The target is a bacterial tetratricopeptide repeat protein.

Target sequence: MRYNGFMKRLLILLGLLISTAAFSQQFGAQPSPAEMAKATAELKKFERDYKTAKAAYTKAPKNPKARDKFEEAATKYGHASMESPALPAKVKYRQALRIYREVLKINPNNPVAKKESDMMIAIYKQMGRPIPK

Starting antibody Fv, with heavy (HC) and light (LC) chains each numbered sequentially: VH: QVQLQESGPGLVKPSETLSLTCSVSGASNSIAFWIWIRQPAGKGLEWIGRFLDPYLAEYNPSLRSRVTMSVDTSKNQFSLKLTSVTAADTAVYYCARQEVIIVPGELKDYWGQGTLVTVSS VL: DIQMTQSPATLSASVGDRVSITCRASQSVNSYLAWYQQKPGKAPKLLIYKASSLQSGVPSRFSGSGSGSEFTLTISSLQPDDFAIYYCQQQRGEHLTFGQGTKVEIK

The two are predicted to dock like this:
Amino acid sequence: MRYNGFMKRLLILLGLLISTAAFSQQFGAQPSPAEMAKATAELKKFERDYKTAKAAYTKAPKNPKARDKFEEAATKYGHASMESPALPAKVKYRQALRIYREVLKINPNNPVAKKESDMMIAIYKQMGRPIPK
Amino acid sequence: QVQLQESGPGLVKPSETLSLTCSVSGASNSIAFWIWIRQPAGKGLEWIGRFLDPYLAEYNPSLRSRVTMSVDTSKNQFSLKLTSVTAADTAVYYCARQEVIIVPGELKDYWGQGTLVTVSS
Amino acid sequence: DIQMTQSPATLSASVGDRVSITCRASQSVNSYLAWYQQKPGKAPKLLIYKASSLQSGVPSRFSGSGSGSEFTLTISSLQPDDFAIYYCQQQRGEHLTFGQGTKVEIK
């Protein structure tokens, strides 16, 4: 249940057969000031939720609720970082991978973090770029 | 089997926009780079740009200001627009698809047959 | 940008010859270099990726070597099907530049 809406978006991003809404993306265009302001605010909300959940988990690492909230918030922030026009492309990939590695340290079986981090590592390798540690 | 086919007008007037579509058949759910390359008659290959939804789009710097690439996943189509064309933009245009290797294996590299675009009055 | 320089521009050879084409990068591309073959009226075909990895279905007489800034494509025994134009492409930068091409033609 915790991954329901997230899994639908992730499946679309991974190119799995999903007959949901079609979309068209155009790259190279600058976001409007309104679009940039909205993207910045959305990314900051995900960042705040992540930092809050991380602090609570750090204080109580054996508390299952704190761990689950951190895992969820970190996964959402990692995904938002990859999708946001508020980050340069090179920054967003490195940031998302760092966050997903934090998720995998607490849950190696997190399906979103595993799949998206493996995908990002494969992309870096194919582009001939150093894999962020 | 994955197949790529370029389509669009073969003749474009100077100062207008060149628009091409790459149609993909042979269903693939792999993550892939979508690529445009062109080749003027009797000359070498010129890389135009590549696109990986939603993570990366990169462009030849000499063309960057005139190029737009887009994808329509519902139609399995990848498109190129090149604005303000001149005779120097006359070339065979190829689309290509290079799949990302997630599991060790061979590189899947697919090209269309190419389509000639002539820029002339 | 990373500029790629191929030599020679044209290579005349006979069936059975061993031929080599050199590609030099203006800065290191590590092992991120591909070799393509193109015949008249056809799209380029990938032969070698990551400098030395042979693409499936490509005959073993083709081999690639090198790293950093200098690379070689070798055809150990030239066959009639191998008369074509060959391109290297660096795949490390943000602008994946091709070499200018090497035409291999029958002597």
């Amino acid at each position: 249940m915790r991954y329901n809406g997230f899994m639908k978006r992730l499946l679309i991003l991974l190119g799995l057969l999903i007959s949901t809404a079609a979309f068209s993306q155009q790259f190279g265009a600058q976001p409007s000031p309104a679009e940039m302001a909205k993207a910045t605010a959305e990314l900051k909300k995900f960042e705040r939720d992540y930092k809050t959940a991380k602090a609570a988990y750090t204080k109580a690492p054996k508390n299952p609720k704190a761990r689950d909230k951190f895992e969820e918030a970190a996964t959402k922030y990692g995904h938002a970082s990859m999708e946001s026009p508020a980050l340069p492309a090179k920054v967003k990939y490195r940031q998302a991978l760092r966050i997903y590695r934090e998720v995998l340290k607490i849950n190696p079986n997190n399906p979103v973090a595993k799949k998206e981090s493996d995908m990002m590592i494969a992309i870096y390798k194919q582009m001939g770029r150093p894999i962020p540690k | 089997q994955v197949q790529l086919q370029e389509s669009g007008p073969g003749l474009v007037k100077p100062s207008e926009t060149l628009s091409l579509t790459c149609s993909v058949s042979g269903a693939s759910n792999s993550i892939a780079f979508w690529i445009w390359i062109r080749q003027p008659a009797g000359k070498g290959l010129e890389w135009i740009g590549r696109f990986l939804d939603p993570y990366l789009a990169e462009y030849n710097p000499s063309l960057r200001s005139r190029v737009t690439m887009s994808v329509d996943t519902s139609k399995n189509q990848f498109s190129l627009k090149l604005t303000s064309v001149t005779a120097a933009d006359t070339a065979v245009y190829y689309c290509a698809r290079q799949e990302v290797i997630i599991v060790p294996g061979e590189l899947k590299d697919y090209w269309g047959q190419g389509t000639l675009v002539t820029v002339s009055s | 940008d990373i500029q790629m320089t191929q030599s020679p521009a044209t290579l005349s050879a006979s069936v059975g010859d061993r031929v080599s084409i050199t590609c030099r990068a203006s800065q290191s591309v590590n092992s991120y270099l591909a070799w393509y073959q193109q015949k008249p009226g056809k799209a380029p075909k990938l032969l070698i990726y990551k400098a030395s990895s042979l693409q499936s279905g490509v005959p073993s007489r083709f081999s690639g070597s090198g790293s950093g800034s200098e690379f070689t494509l070798t055809i150990s025994s030239l066959q009639p099907d191998d008369f074509a134009i060959y391109y290297c492409q660096q795949q490390r930068g943000e602008h994946l530049t091709f070499g200018q091409g090497t035409k291999v033609e029958i002597k």

All structures and binding effects here were computed rather than measured, and they may be mistaken.

## Step 1: HC 29 and 33

The first changes were HC Asn29Gly and HC Phe33Tyr. Asn29 had no stable contact, while Phe33 lay against the target's Gln126 and Met127. With both installed, the binder was predicted to be far inferior to the starting design, which remained the incumbent. No reliable pose emerged. An added hydroxyl may have been awkward beside methionine, or glycine may have loosened the loop.

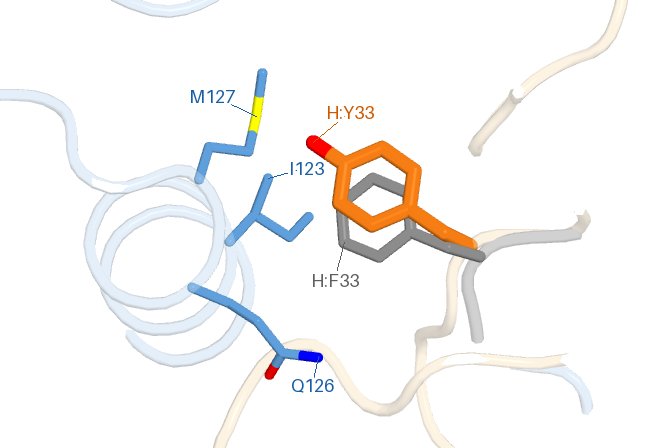
HC Phe33Tyr laid onto the earlier pose, with the old side chain gray, the new one orange, and target Ile123, Gln126 and Met127 blue. Dashes in these pictures mark polar contacts in a single prediction; the discussion ignores those that don't recur across predictions.

## Step 2: HC 50 and 102

HC Arg50Thr came with HC Ile102Val. Arg50 rested on target Met127, close to the like charge of Arg129, and Ile102 grazed target Ala122. Predicted recognition was poorer, and the pair was dropped. The variant could not be placed confidently, but both changes shortened side chains, so lost packing may have outweighed any relief from repulsion.

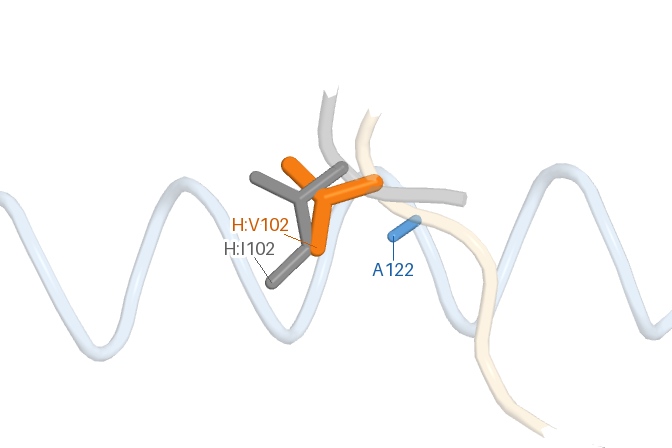
HC Ile102Val beside target Ala122.

## Step 3: HC 99 and LC 50

Next came HC Glu99Thr and LC Lys50Trp. Glu99 made a backbone hydrogen bond with target Gln126, and Lys50 had no regular partner. Modeling suggested that the pair loosened binding relative to the incumbent, so neither was kept. There was no dependable pose to explain the loss.

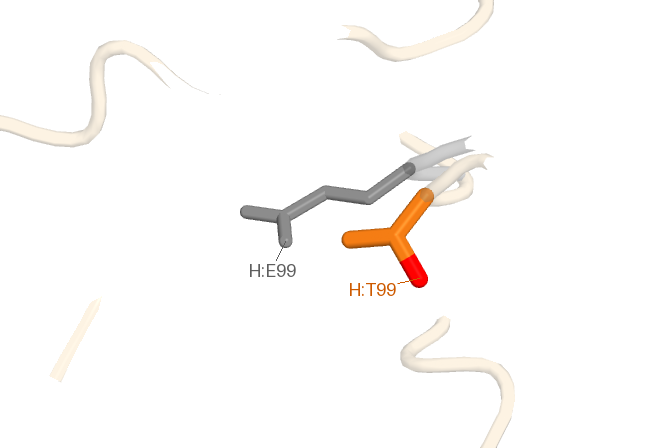
HC Glu99Thr, with no target residue close enough to draw.

## Step 4: HC 52 and 53

HC Leu52Ile and HC Asp53Leu altered neighbors in CDR-H2. Leu52 packed against target Ile123, and Asp53 just brushed target Phe27. The pair was predicted to help binding, and the variant became the incumbent. The contacts hardly changed, with Ile52 still on Ile123 and Leu53 only skimming Phe27. Removing a carboxylate from greasy surroundings was a plausible benefit, though neither change was tested alone.

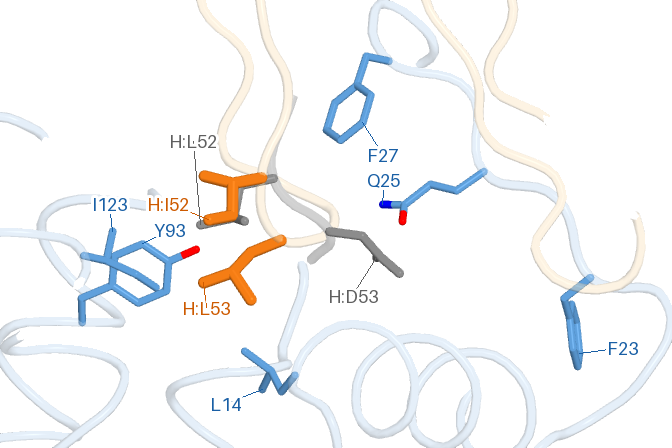
HC Asp53Leu and Leu52Ile among target residues including Phe27, Tyr93 and Ile123.

## Step 5: HC 31 and 53

HC Ile31Leu was paired with HC Leu53Pro. Ile31 sat on target Met119, and Leu53 had its slight contact with Phe27. Expected binding was on par with the incumbent's, which kept its place. Leu31 reached both Met119 and Ile123, Pro53 met target Gln25, and HC Pro54 picked up target His79. Both sites apparently tolerated another nonpolar shape without profiting from it.

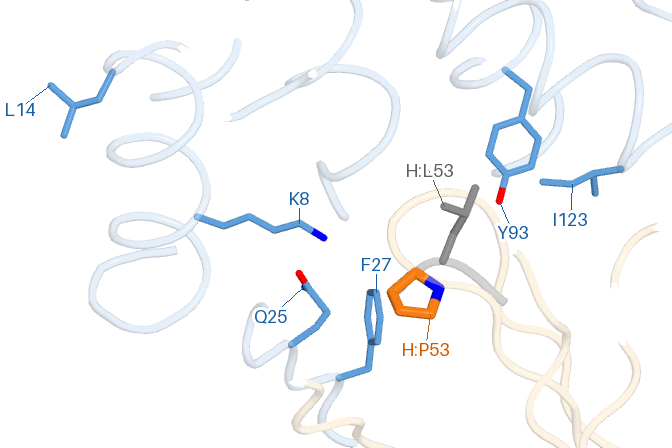
HC Leu53Pro near target Gln25, Phe27, Tyr93 and Ile123.

## Step 6: HC 54 and 56

This step introduced HC Pro54Asn and HC Leu56Thr. Pro54 had a backbone hydrogen bond with target Gln25, and Leu56 lay against target Tyr93 and Met127. The result was predicted to be a much inferior binder and was discarded. It had no convincing pose. Losing proline's rigidity, leucine's hydrophobic reach, or both could have unsettled CDR-H2.

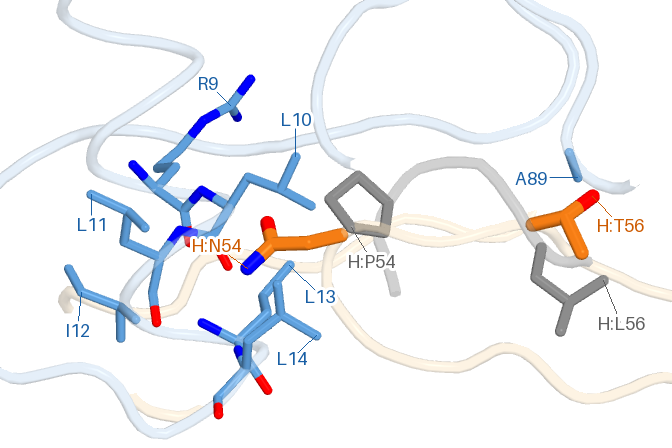
HC Pro54Asn and Leu56Thr laid onto the earlier pose, near target Arg9 through Leu14 and Ala89.

## Step 7: HC 53 and 101

HC Leu53Ser accompanied HC Ile101Glu. Leu53 skimmed target Phe27, and Ile101 made a backbone hydrogen bond with target Gln126. Predicted recognition was intact but no better, so the incumbent stayed. Ser53 hydrogen-bonded to target Gln25 and touched Phe27, while Glu101 kept the backbone bond, which needed no particular side chain. Position 53 thus seemed not to require a hydrophobe.

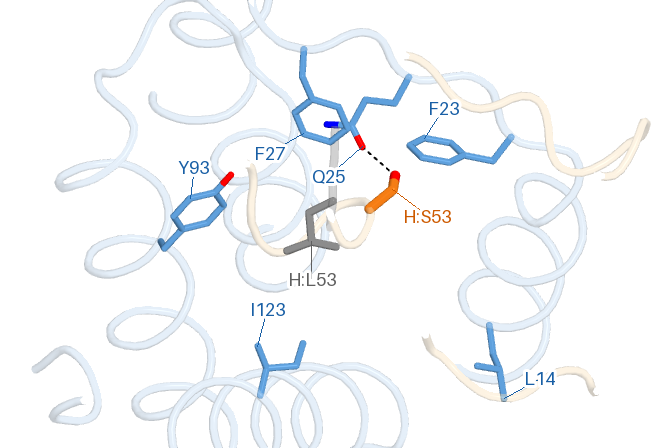
HC Leu53Ser near target Gln25, Phe27 and Tyr93.

## Step 8: HC 56 and LC 94

The changes were HC Leu56Ala and LC Glu94Trp. Leu56 covered target Tyr93 and Met127, whereas Glu94 lay at the fringe of target Lys90 and Arg129. The modeled complex pointed to looser binding, and both were rejected. Trp94 spread over target Ala89, Lys90, Tyr93 and Met127, but Ala56 reached only Ala89 and Tyr93, and HC Glu58 lost its salt bridge to Arg129. The new aromatic surface probably failed to repay those losses.

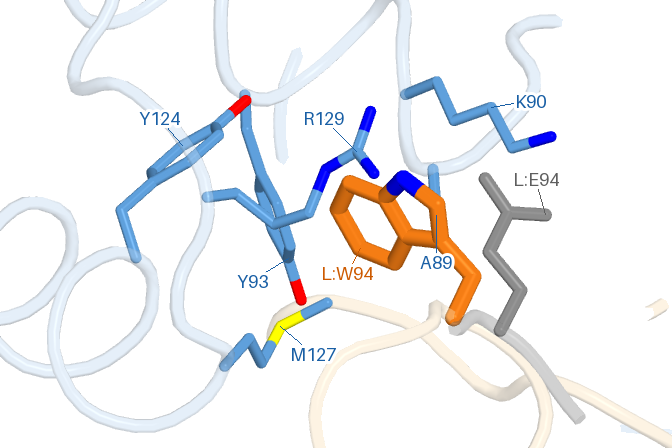
LC Glu94Trp near target Ala89, Lys90, Tyr93 and Met127, with the old binder laid onto the new pose.

## Step 9: HC 51 and LC 92

HC Phe51Ile was combined with LC Arg92Asp. Phe51 packed against target Phe27, and Arg92 lightly touched target Met127, Gly128 and Arg129. The combination was predicted to hinder binding and went no further. Ile51 still met Phe27, and Asp92 made a backbone hydrogen bond with Arg129, but the HC Glu58 salt bridge and the contact of HC Leu56 with Met127 disappeared. Those losses, or giving up an aromatic pairing, may have been responsible.

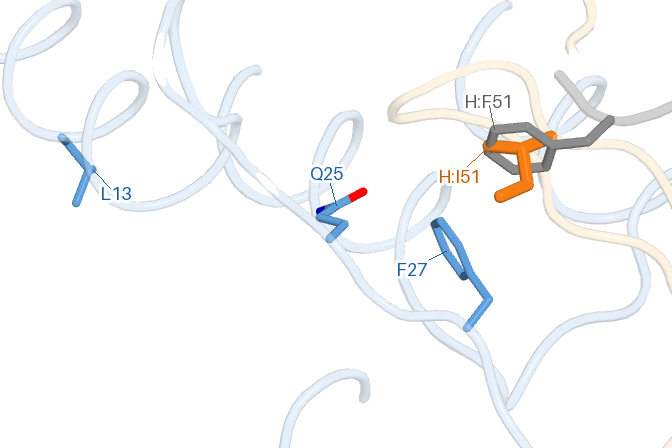
HC Phe51Ile beside target Leu13, Gln25 and Phe27.

## Step 10: HC 31 and 55

HC Ile31Tyr arrived with HC Tyr55Gly. Ile31 rested on target Met119, while Tyr55 by now made only glancing contact with target Phe27, Glu83 and Lys92. We expected stronger binding from this variant, and it became the incumbent. The pose shifted, with Tyr31 still on Met119 and Gly55 grazing target Ala89 and Tyr93. HC Phe33 gained Ile123 and Gln126 and HC Pro54 gained Phe27, although HC Leu56 left Met127. Shedding a bulky, underused ring may have let the loop reseat.

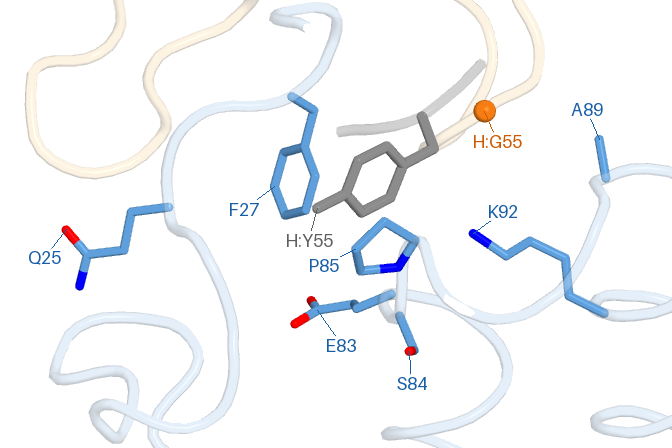
HC Tyr55Gly near target Phe27, Glu83, Ala89 and Lys92.

## Step 11: HC 50 and 100

HC Arg50Asn and HC Val100Lys followed. Arg50 sat near the positive charge of target Arg129, and Val100 nestled against target Met119, Ala122 and Ile123. With these installed, the predicted binder was far inferior, and the incumbent held. No trustworthy pose was found. Lysine would have put a charge on a hydrophobic helix face, though this was also a second loss involving removal of Arg50.

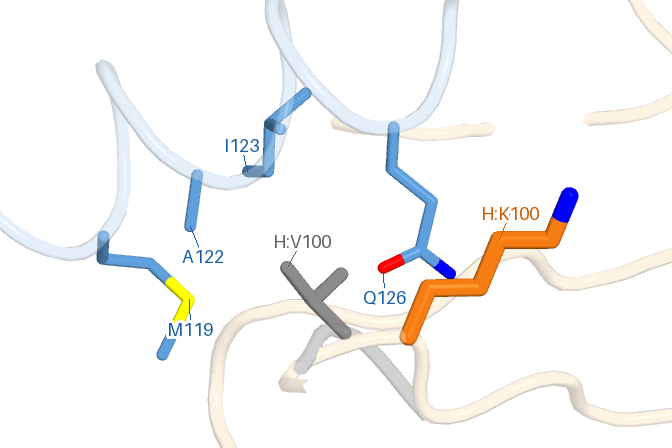
HC Val100Lys laid onto the earlier pose, against target Met119, Ala122, Ile123 and Gln126.

## Step 12: HC 31 and 52

HC Tyr31Ile and HC Ile52Leu restored two starting residues. Tyr31 had been touching target Met119, and Ile52 target Met127. Recognition was predicted to be poorer, so the reversions were dropped. Ile31 kept Met119 and Leu52 returned to Ile123, but the pose moved and HC Phe33 lost Ile123 and Gln126. At least one of Tyr31 and Ile52 seemed to matter, perhaps by setting the binder's seat on the helix.

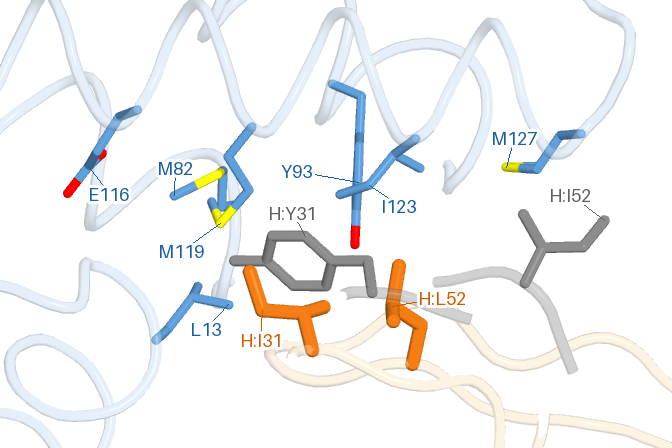
HC Tyr31Ile and Ile52Leu near target Met82, Met119, Ile123 and Met127.

## Step 13: HC 29 and 58

HC Asn29Glu was joined by HC Glu58Asp. Asn29 grazed target Lys115, and Glu58 formed the salt bridge with target Arg129. The model suggested tighter binding, making this the new incumbent. Glu29 had no lasting contact, and Asp58 preserved the bridge. HC Gly55 gained a backbone hydrogen bond with Arg129, HC Tyr31 bonded to target Glu83, and HC Arg50 no longer crowded Arg129. The shorter acid may have held that arginine in a better position.

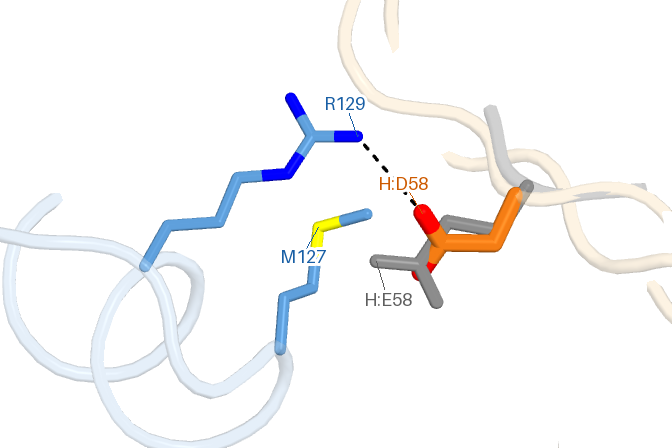
HC Glu58Asp with target Met127 and Arg129, the old binder laid onto the new pose.

## Step 14: HC 29 and 58

Here HC Glu29Phe came with HC Asp58Glu. Glu29 had no steady partner, and Asp58 held target Arg129. The pair was predicted to hinder binding and was set aside. Phe29 found no partner, and Glu58 kept the bridge, but the pose shifted. HC Arg50 again neared Arg129, and HC Tyr31 traded target Glu83 for Glu116. This fitted a preference for aspartate, although Phe29 could equally have been responsible.

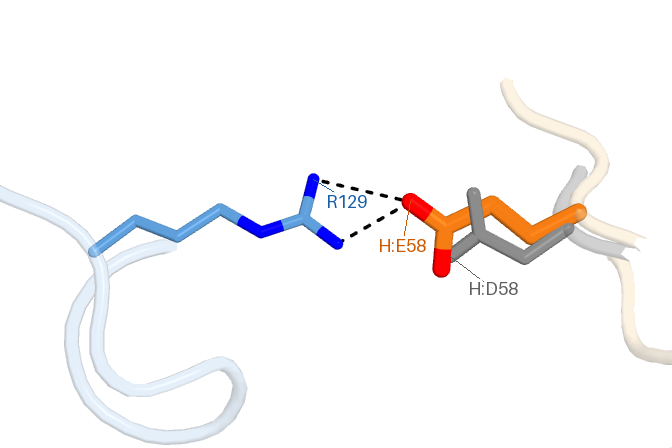
HC Asp58Glu with target Arg129, the old binder laid onto the new pose.

## Step 15: HC 29 and 107

HC Glu29Phe was next tried with HC Leu107Lys. Neither old residue consistently touched the target. Expected binding was far weaker than the incumbent's, and neither change was kept. The new residues also made no steady contact, yet the pose moved, parting HC Tyr31 from target Glu83, HC Leu53 from Tyr93 and HC Pro54 from Phe27. The effect was presumably indirect, through loop conformation.

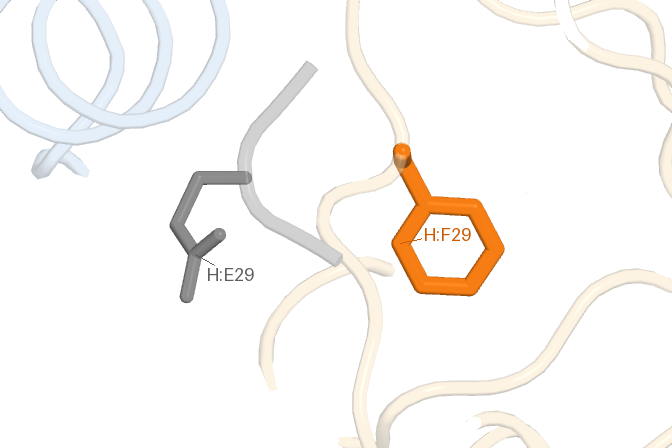
HC Glu29Phe, the old binder laid onto the new pose, with no target residue close enough to draw.

## Step 16: HC 107 and LC 93

HC Leu107Lys was then paired with LC Gly93Ser. Leu107 had no regular contact, and Gly93 just reached target Met127. The variant was predicted to be an equivalent binder, leaving the incumbent in place. Neither new side chain engaged the target. Lys107 being tolerated here cast suspicion on Phe29 in the previous step.

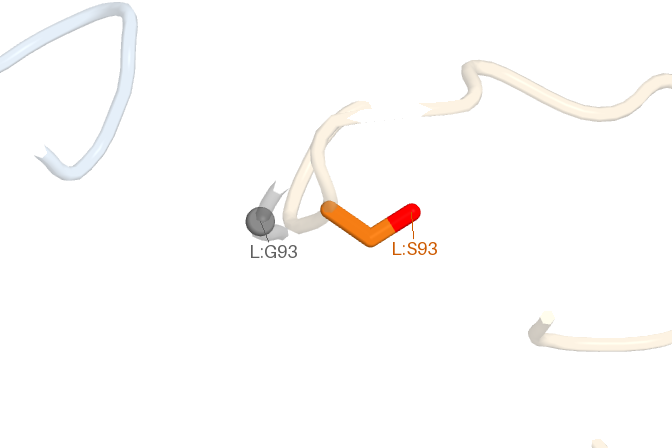
LC Gly93Ser, with no target residue close enough to draw.

## Step 17: HC 29 and 57

HC Glu29Phe was combined with HC Ala57Thr. Glu29 lacked a stable contact, while Ala57 made a backbone hydrogen bond with target Arg129. Predicted recognition was poorer, and the incumbent stayed. The pose shifted, Thr57 met target Phe27 instead, and Phe29 remained unengaged. As in both other Phe29 variants, HC Tyr31 lost Glu83 and HC Leu53 lost Tyr93, which implicated phenylalanine without isolating it.

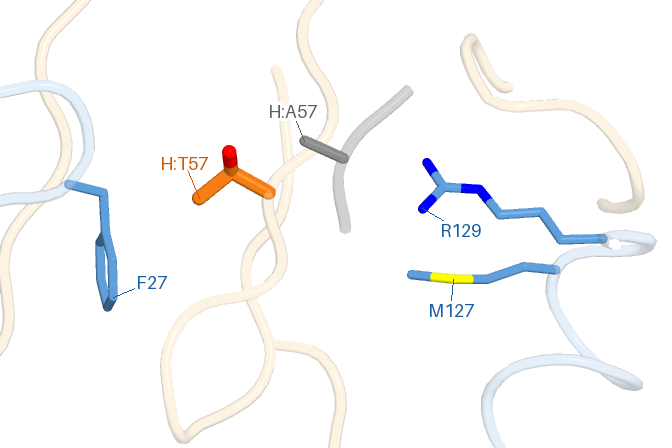
HC Ala57Thr near target Phe27, Met127 and Arg129.

## What the predictions favor

The best design was the incumbent from step 13, carrying HC Asn29Glu, Ile31Tyr, Leu52Ile, Asp53Leu, Tyr55Gly and Glu58Asp. It was predicted to bind far better than the start, with moderate confidence in its interface.

Final sequence: VH: QVQLQESGPGLVKPSETLSLTCSVSGASESYAFWIWIRQPAGKGLEWIGRFILPGLADYNPSLRSRVTMSVDTSKNQFSLKLTSVTAADTAVYYCARQEVIIVPGELKDYWGQGTLVTVSS VL: DIQMTQSPATLSASVGDRVSITCRASQSVNSYLAWYQQKPGKAPKLLIYKASSLQSGVPSRFSGSGSGSEFTLTISSLQPDDFAIYYCQQQRGEHLTFGQGTKVEIK

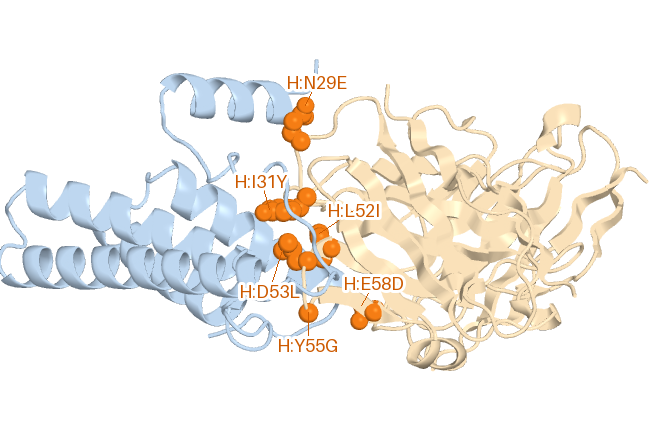
The final complex, with the target pale blue, the binder pale orange and side chains differing from the start as orange spheres.

The predictions favored hydrophobic cover for the target helix from Met119 to Met127, supplied by HC Tyr31, Phe33, Ile52, Val100 and Ile102, with the Arg50 side chain also on Met127. Tyr31 added a hydrogen bond to target Glu83, while HC Gln98 and the Ile101 backbone bonded to target Gln126.

In CDR-H2, they favored nonpolar residues at HC 51, 53, 54 and 56 against target Phe27 and Tyr93, although position 53 also accepted serine. Target Arg129 was best served by a short acid at HC 58 and backbone bonds from small residues at 55 and 57. HC framework residues 70 to 73 also held the target's Gln25 to Gly28 loop.

With the caveat that every change came in a pair, the predictions argued against shrinking HC Leu56, replacing HC Arg50 with a short polar residue, putting a charge at HC 100 or placing phenylalanine at HC 29. New contacts elsewhere did not make up for designs that gave up the salt bridge to target Arg129.